Researcher: The target is an antibiotic biosynthesis monooxygenase from Eubacteriales.

Target sequence: MELKKYDGKPQFIEELVFRIAPGQVARYLDLEAELFSEPLAHRTGFLGGETWVSADHEGEVTSLYFWESEEAYHSLDQVWLGGQKQKMGELMGDDAVFVRAGHTTDRRFRVREFR

Starting binder: MVEKAVEQIDDPKLRKYLVVVIEDYIEEDSDEPLFVLIIYGGVGIPVNLRKEDGFVYADVLYKGKKYELKIDLNQ

The predicted pose of the binder on its target:
Amino acid sequence: MELKKYDGKPQFIEELVFRIAPGQVARYLDLEAELFSEPLAHRTGFLGGETWVSADHEGEVTSLYFWESEEAYHSLDQVWLGGQKQKMGELMGDDAVFVRAGHTTDRRFRVREFR
Amino acid sequence: MVEKAVEQIDDPKLRKYLVVVIEDYIEEDSDEPLFVLIIYGGVGIPVNLRKEDGFVYADVLYKGKKYELKIDLNQ
């Protein structure tokens, strides 16, 4: 796995975990890109995102969003963000079930380099 | 035991690094989650660590999948 979103030295990382209905993971990934990752790609302070499918729990999908700072993350237009979340909820319905959310700040973010 | 939990990961060097990172987290005074980026060979491996109900969970993002490693602190 190559370093992609980490060259910007992220100081804030948002994690979102959903369980996606069988056969709907590809659709969810397309919608996530359209509604979140693509619009965010040009946002000042957004370093990128990654979305990973669970090896252990069928249909579980984790999205990570990497921000230059907590201030950059909190500068998001909350009306816009809420609108995108509502669109995703309307499009996916019961096919996307929220599991958990979390975040990591610079106090709880570490880089460990090994040879 | 941490060594058993990391056996899901098919890279022996990464397994060793994960053991170091997870054991350090277990020994911390804080119960707050910790995000660790393991860098080895120019590759970044995200690890999201948390403590819950006598367990440590390490979510390792490796080769396009998330591996949930579960360590029982009472063993």

Modeller: All structures here are computed, and every binding effect is a prediction, not a measurement.

Researcher: The first round puts arginine in place of the binder's Leu34, a strand residue resting on target Arg108 and Arg110. Help, hindrance or neither?

Modeller: A large predicted hindrance, with no reliable pose. Losing leucine's hydrophobic packing probably hurts, as may adding positive charge beside two arginines.

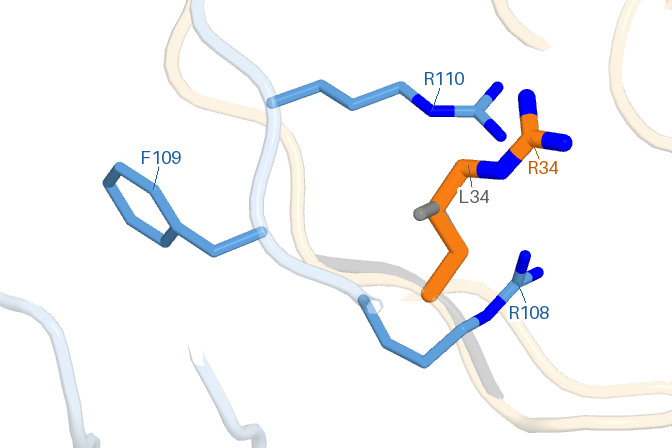
Arginine (orange) in place of Leu34 (gray), overlaid on the parent's pose, with target Arg108 and Arg110 (blue). Only one of the repeated predictions is pictured each time, with dashes for its possible hydrogen bonds; a bond that most other predictions lack is treated as absent in the text.

Researcher: With asparagine in place of Leu61, which lies against target Trp52 and Leu64, does the binder hold less well?

Modeller: No, it is predicted to bind better, and becomes the parent. Asparagine keeps only the Trp52 contact, which doesn't explain the gain.

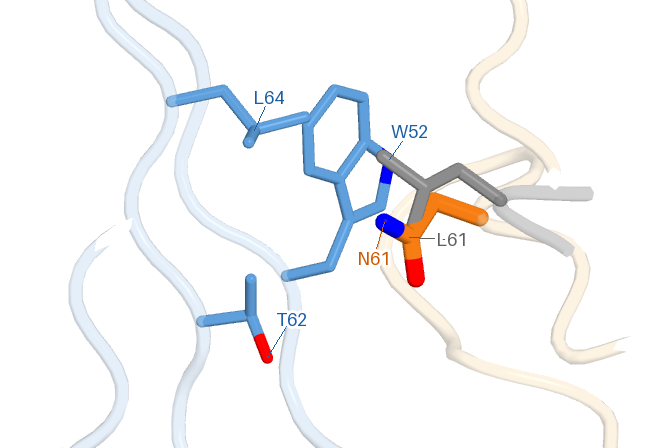
Asparagine in place of Leu61, with target Trp52 and Leu64.

Researcher: Gly44, on the second strand, grazes target Tyr6. Should lysine in its place be avoided?

Modeller: On its own, yes: predicted binding drops. The lysine finds no steady partner, and binder Ile39 loses target Lys9, so the added bulk seems to go unrewarded.

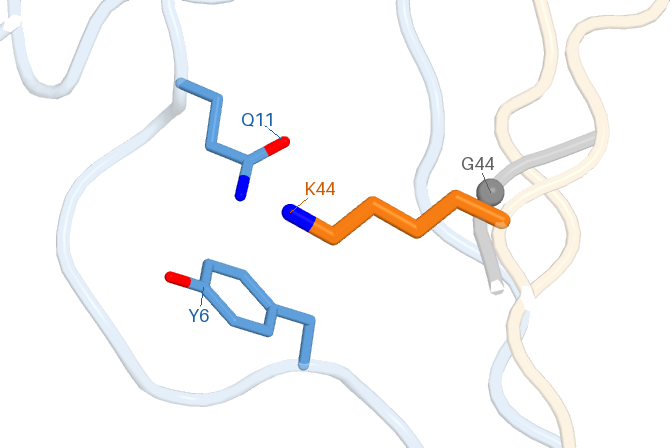
Lysine in place of Gly44, with target Tyr6 and Gln11.

Researcher: Take arginines in place of Glu32, whose backbone hydrogen-bonds to target Arg108, and Asn48, which bonds to target Arg107. Is binding preserved, improved or reduced?

Modeller: Greatly reduced in the prediction, with no dependable pose. Repulsion from those target arginines may contribute, but neither replacement can be singled out.

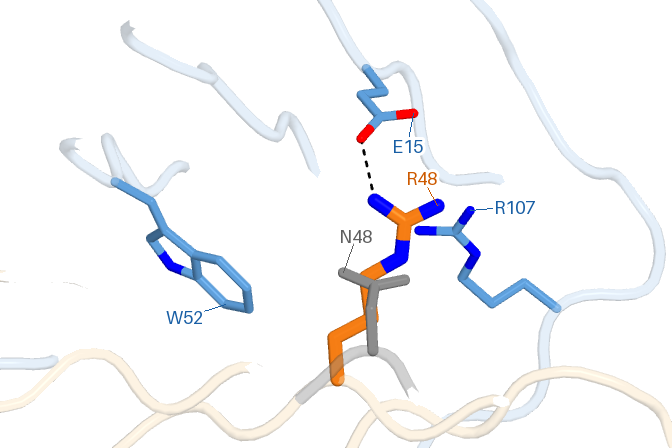
Arginine in place of Asn48, with target Glu15, Trp52 and Arg107.

Researcher: Tyr40 ends the first strand, brushing target Phe114 and Arg115. Is phenylalanine in its place likely to hurt?

Modeller: Yes, it likely hurts. The ring settles on Phe114 and binder Tyr17 gains a hydrogen bond to Arg115's backbone, so the contacts don't explain the loss.

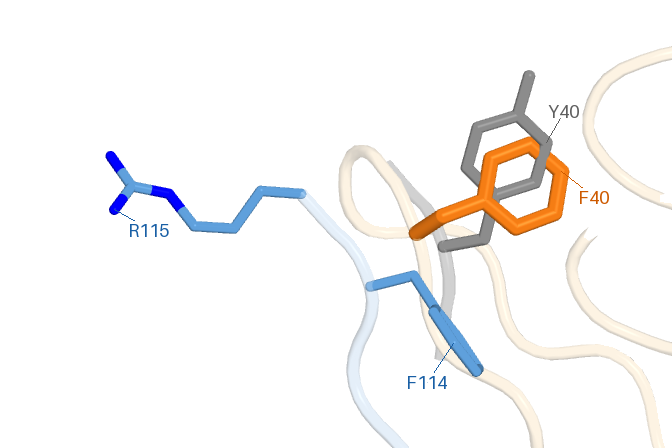
Phenylalanine in place of Tyr40, with target Phe114 and Arg115.

Researcher: What is your verdict on lysine in place of Gln8, glutamate in place of Val20 and arginine in place of Glu32? Gln8 has no steady partner, Val20 leans on target Phe114, and Glu32 has its backbone bond.

Modeller: A predicted hindrance. Lys8 and Glu20 form salt bridges with target Asp56 and Arg112, and Arg32 reaches target Asp106. But binder Gly42 loses its backbone bond to target Tyr6, and neighbouring packing goes too, perhaps outweighing those gains.

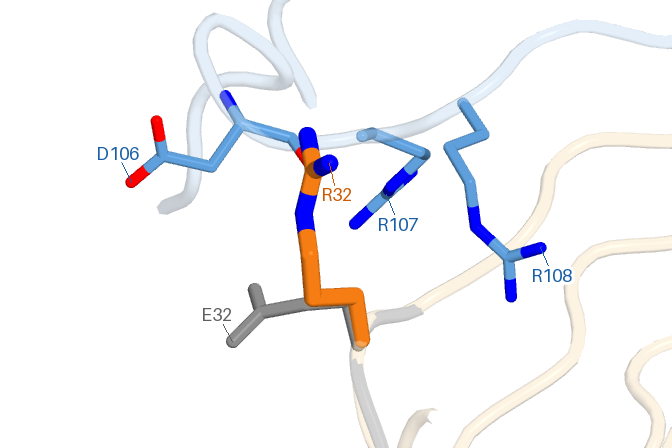
Arginine in place of Glu32, the old binder overlaid on the new pose, with target Asp106 and Arg108.

Researcher: Consider glutamine in place of Tyr17, on target Phe114, and methionine in place of Lys66, whose side chain bonds to target Glu60 and Thr62. Does this bind less well?

Modeller: Yes, less well, as modelled. Methionine keeps the backbone pairing but cannot make lysine's polar bonds. Gln17 still meets Phe114, though binder Val20 and Val21 lose packing. Either replacement could be responsible.

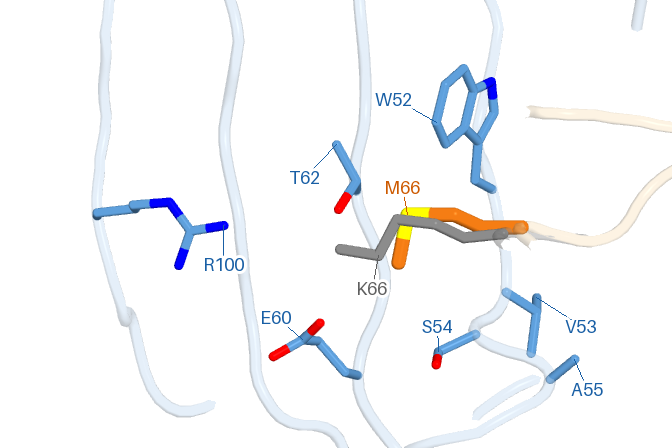
Methionine in place of Lys66, with target Glu60 and Thr62.

Researcher: Should we avoid leucine in place of Tyr40, beside target Phe114, together with histidine in place of Gly42, the loop residue backbone-bonded to target Tyr6?

Modeller: Yes, predicted binding falls sharply. Leucine reaches Phe114, but histidine loses the backbone bond. The loop may need glycine's flexibility, though this pair cannot establish that.

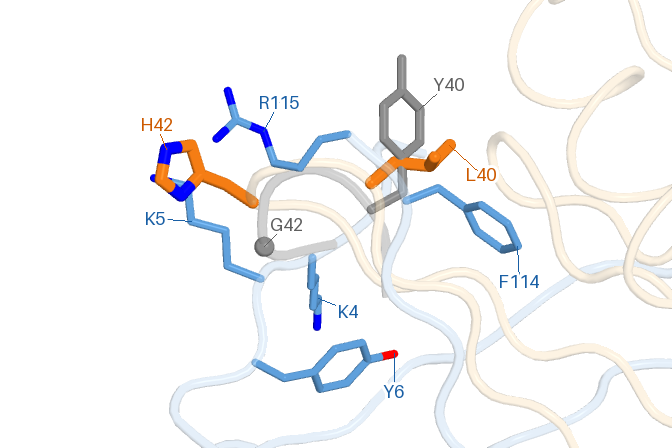
Histidine and leucine in place of Gly42 and Tyr40, with target Tyr6 and Phe114.

Researcher: Now combine arginine in place of Glu32, lysine in place of Gly44 and arginine in place of Asn48, at the positions touching target Arg108, Tyr6 and Arg107 respectively. Preserved, improved or reduced?

Modeller: Improved, by prediction, and this becomes the parent. Lys44 forms a salt bridge with target Asp7, Arg48 bonds to target Glu15 and Thr104, and Arg32 packs against Arg108. Binder Phe35 gains target Tyr6, Trp52 and Phe66. The lysine alone and the arginine pair both lost earlier, so they apparently depend on each other, perhaps to seat the binder against those acids and rings.

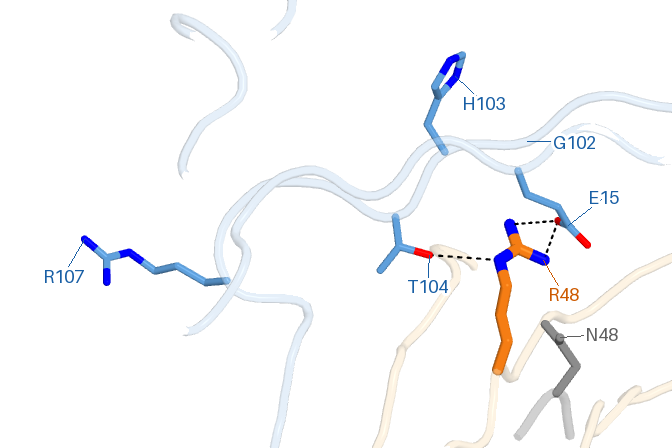
Arginine in place of Asn48, with target Glu15, Thr104 and Arg107.

Researcher: Are glutamine in place of Arg32, tyrosine in place of Leu37 and isoleucine in place of Tyr67 likely to hurt? The old side chains touch target Arg108, Tyr6 and Ala55 respectively.

Modeller: Yes, they likely hurt badly. Gln32 stays on Arg108 and Tyr37 hydrogen-bonds to target Glu50, but Ile67 hardly reaches Ala55, and binder Phe35 and Pro46 lose Tyr6. The larger ring at 37 may crowd its neighbours.

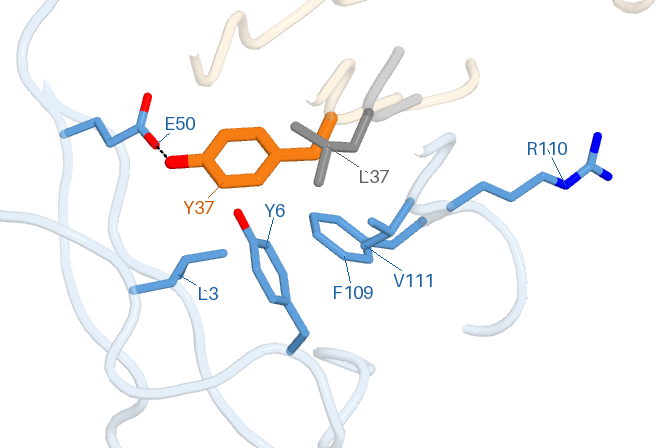
Tyrosine in place of Leu37, with target Tyr6, Glu50 and Phe109.

Researcher: And methionine in place of Ile38, on target Phe114, with arginine in place of Lys66, which bonds to target Glu60 and packs against target Trp52 and Ser54? Help or hindrance?

Modeller: A large predicted hindrance. Phe114 and Glu60 remain engaged, but Arg66 loses the Trp52 and Ser54 packing, and binder Val20, Val21 and Phe35 shed contacts. Shape seems to matter even when charge and hydrophobicity are kept.

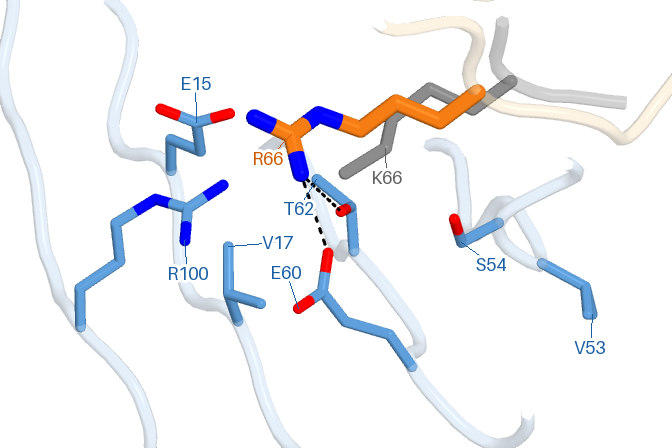
Arginine in place of Lys66, with target Ser54, Glu60 and Thr62.

Researcher: Take isoleucine in place of Leu34, on target Arg108 and Arg110, and arginine in place of Ile39, on target Val111 and Glu113. Does this bind less well?

Modeller: Yes, the prediction is weaker. Both keep their contacts and Arg39 adds a salt bridge to Glu113, so the cause is unclear.

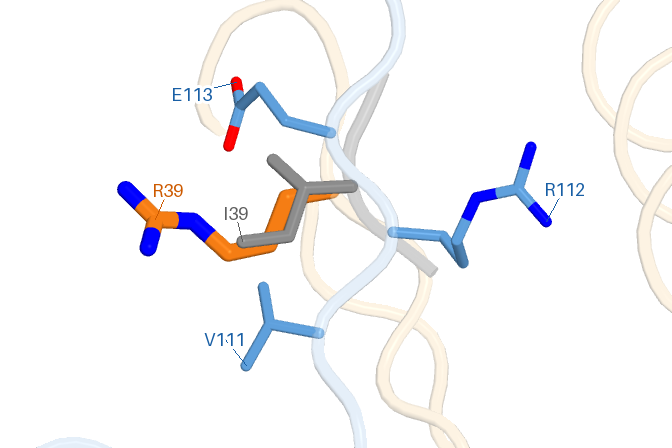
Arginine in place of Ile39, with target Val111 and Glu113.

Researcher: Phe35 sits among the target's aromatic rings, Ile39 on target Val111, and Arg48 against target Glu15. Should leucine, tryptophan and asparagine in their respective places be avoided?

Modeller: Yes, predicted binding drops steeply and the pose shifts. Trp39 adds target Gly8 and Lys9, but Leu35 loses Tyr6, Trp52 and Phe66, and Asn48 offers Glu15 only a hydrogen bond. The smaller residues at 35 and 48 plausibly both cost something.

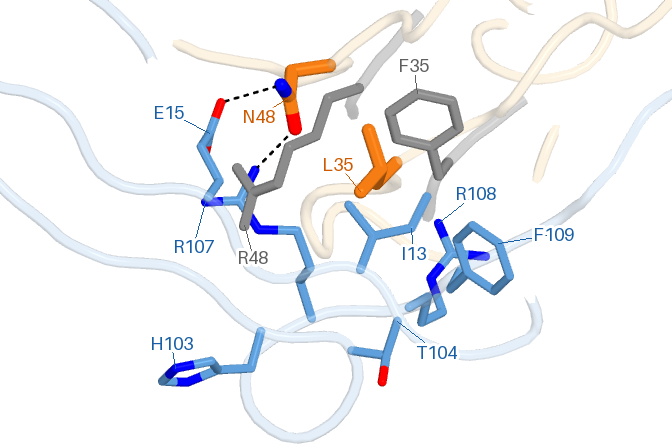
Leucine and asparagine in place of Phe35 and Arg48, with target Ile13, Glu15 and Phe109.

Researcher: With glutamates in place of Val20, on target Phe114, and Leu34, on target Arg108 and Arg110, is binding preserved, improved or reduced?

Modeller: Much reduced in the model. Glu20 forms a salt bridge with target Arg112, and Glu34 with both neighbouring arginines, yet binder Arg32 and Pro33 lose backbone bonds to Arg108. Charge pairing may be a poor trade for hydrophobic residues here.

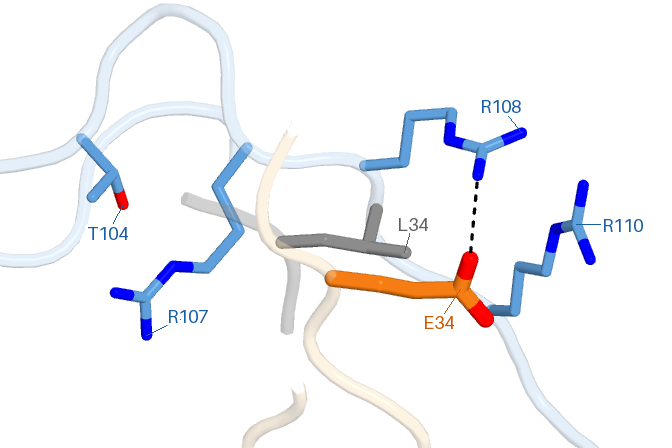
Glutamate in place of Leu34, with target Arg108 and Arg110.

Researcher: Are asparagine in place of Ile39, lysine in place of Arg48 and methionine in place of Lys65 likely to hurt? The originals touch target Val111, Glu15 and Ala55 respectively.

Modeller: Yes, likely a great deal. The binder shifts, Asn39 pairs with target Gly49 instead of Arg112 and Phe114, and the other two lack steady partners. Asparagine's weak preference for strands may contribute.

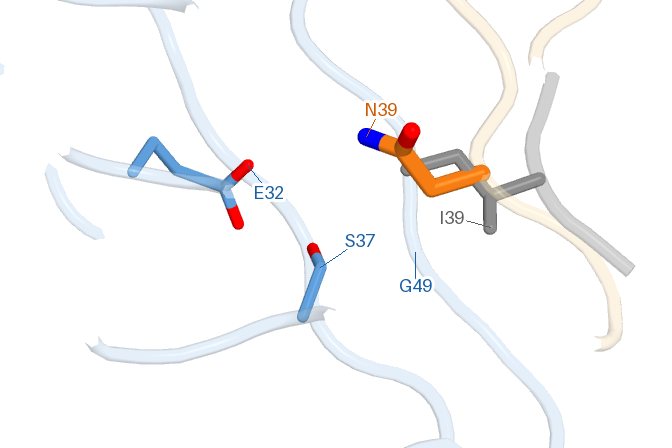
Asparagine in place of Ile39, the old binder overlaid on the new pose, with target Ser37 and Gly49.

Researcher: What is your verdict on glutamate in place of Lys66, which bonds to target Glu60 and lies near target Arg100?

Modeller: A large predicted hindrance, leaving no credible pose. The reversed charge probably turns attraction to Glu60 into repulsion, which Arg100 cannot offset.

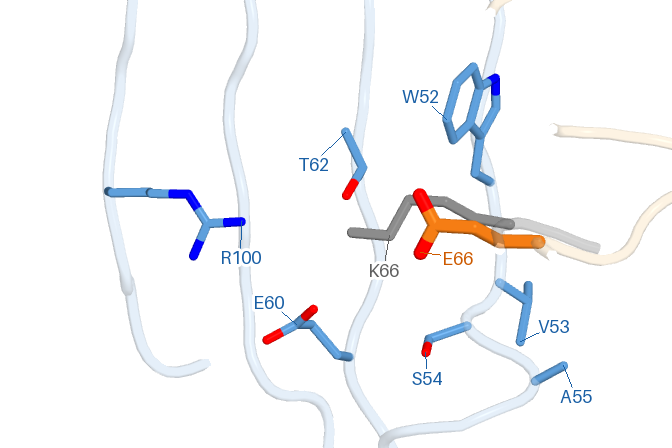
Glutamate in place of Lys66, with target Glu60, Thr62 and Arg100.

Researcher: Consider asparagine in place of Gln8, which skims target Asp56, and isoleucine in place of Pro46, on target Tyr6 and Trp52. Does this bind less well?

Modeller: No, about as well in the prediction, and the parent stays. Asn8 has no steady partner. Ile46 adds target Leu3, Glu50 and Phe66, but binder Phe35 loses Tyr6 and Trp52, so the changes may cancel.

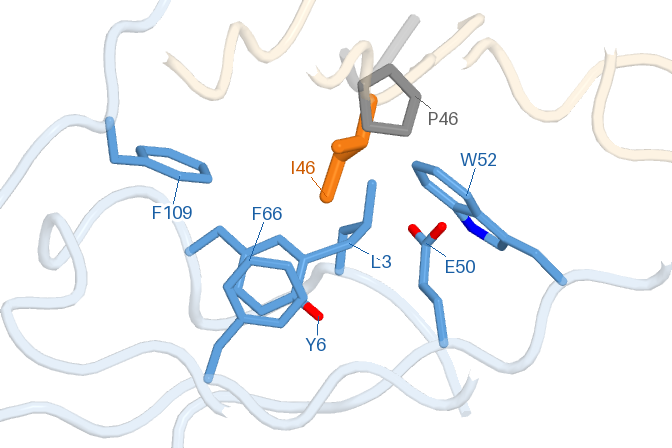
Isoleucine in place of Pro46, with target Tyr6, Trp52 and Phe66.

Researcher: Should we avoid alanine in place of Val36, on target Arg112, combined with phenylalanine in place of Tyr40, on target Phe114?

Modeller: No, the pair boosts predicted binding and is carried forward. Ala36 just grazes target Arg110, Phe40 stays on Phe114, and binder Arg32 gains a hydrogen bond to target Thr105. Phe40 alone hurt an earlier parent, so alanine or the intervening replacements may matter; the contacts don't settle it.

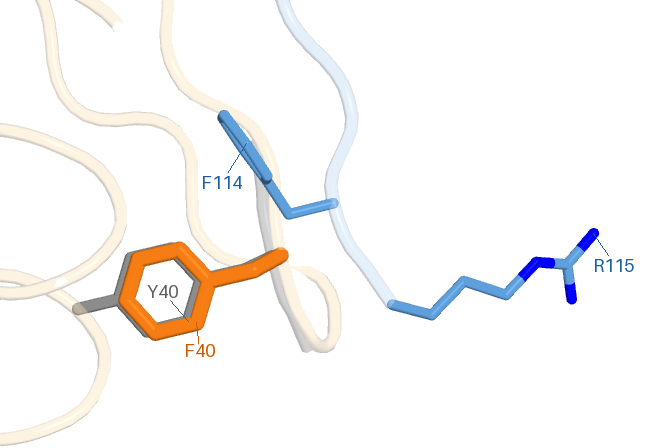
Phenylalanine in place of Tyr40, with target Phe114 and Arg115.

Researcher: Which design is best overall?

Modeller: That one, predicted to bind far better than the start, with a confidently modelled interface. It carries Arg32, Ala36, Phe40, Lys44, Arg48 and Asn61.

Final binder: MVEKAVEQIDDPKLRKYLVVVIEDYIEEDSDRPLFALIIFGGVKIPVRLRKEDGFVYADVNYKGKKYELKIDLNQ

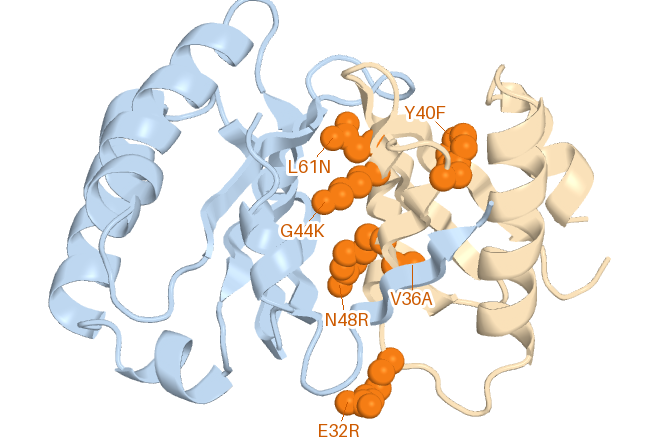
The final complex, with the target pale blue, the binder pale orange and the changed side chains as orange spheres.

Researcher: So what does this target want from a binder?

Modeller: The predictions favor backbone pairing along two target strands: binder Phe35, Leu37 and Ile39 with the stretch from Arg108 to Phe114, and binder Lys66 with Val53 and Ala55. They favor hydrophobic side chains at 34, 37 and 39, an aromatic ring at 35, and binder Tyr17, Val20, Val21, Ile38 and Phe40 clustered around target Phe114.

Among charges, they favor lysine at 66 facing target Glu60, and Lys44 and Arg48 facing target Asp7 and Glu15, introduced together with Arg32. Asparagine is preferred to leucine at 61. They disfavor charge at 34 or 66 reversed from these preferences, such as Arg34 or Glu66, and trading hydrophobic residues or backbone bonds for extra salt bridges. A replacement that loses in one setting can still belong in a better combination.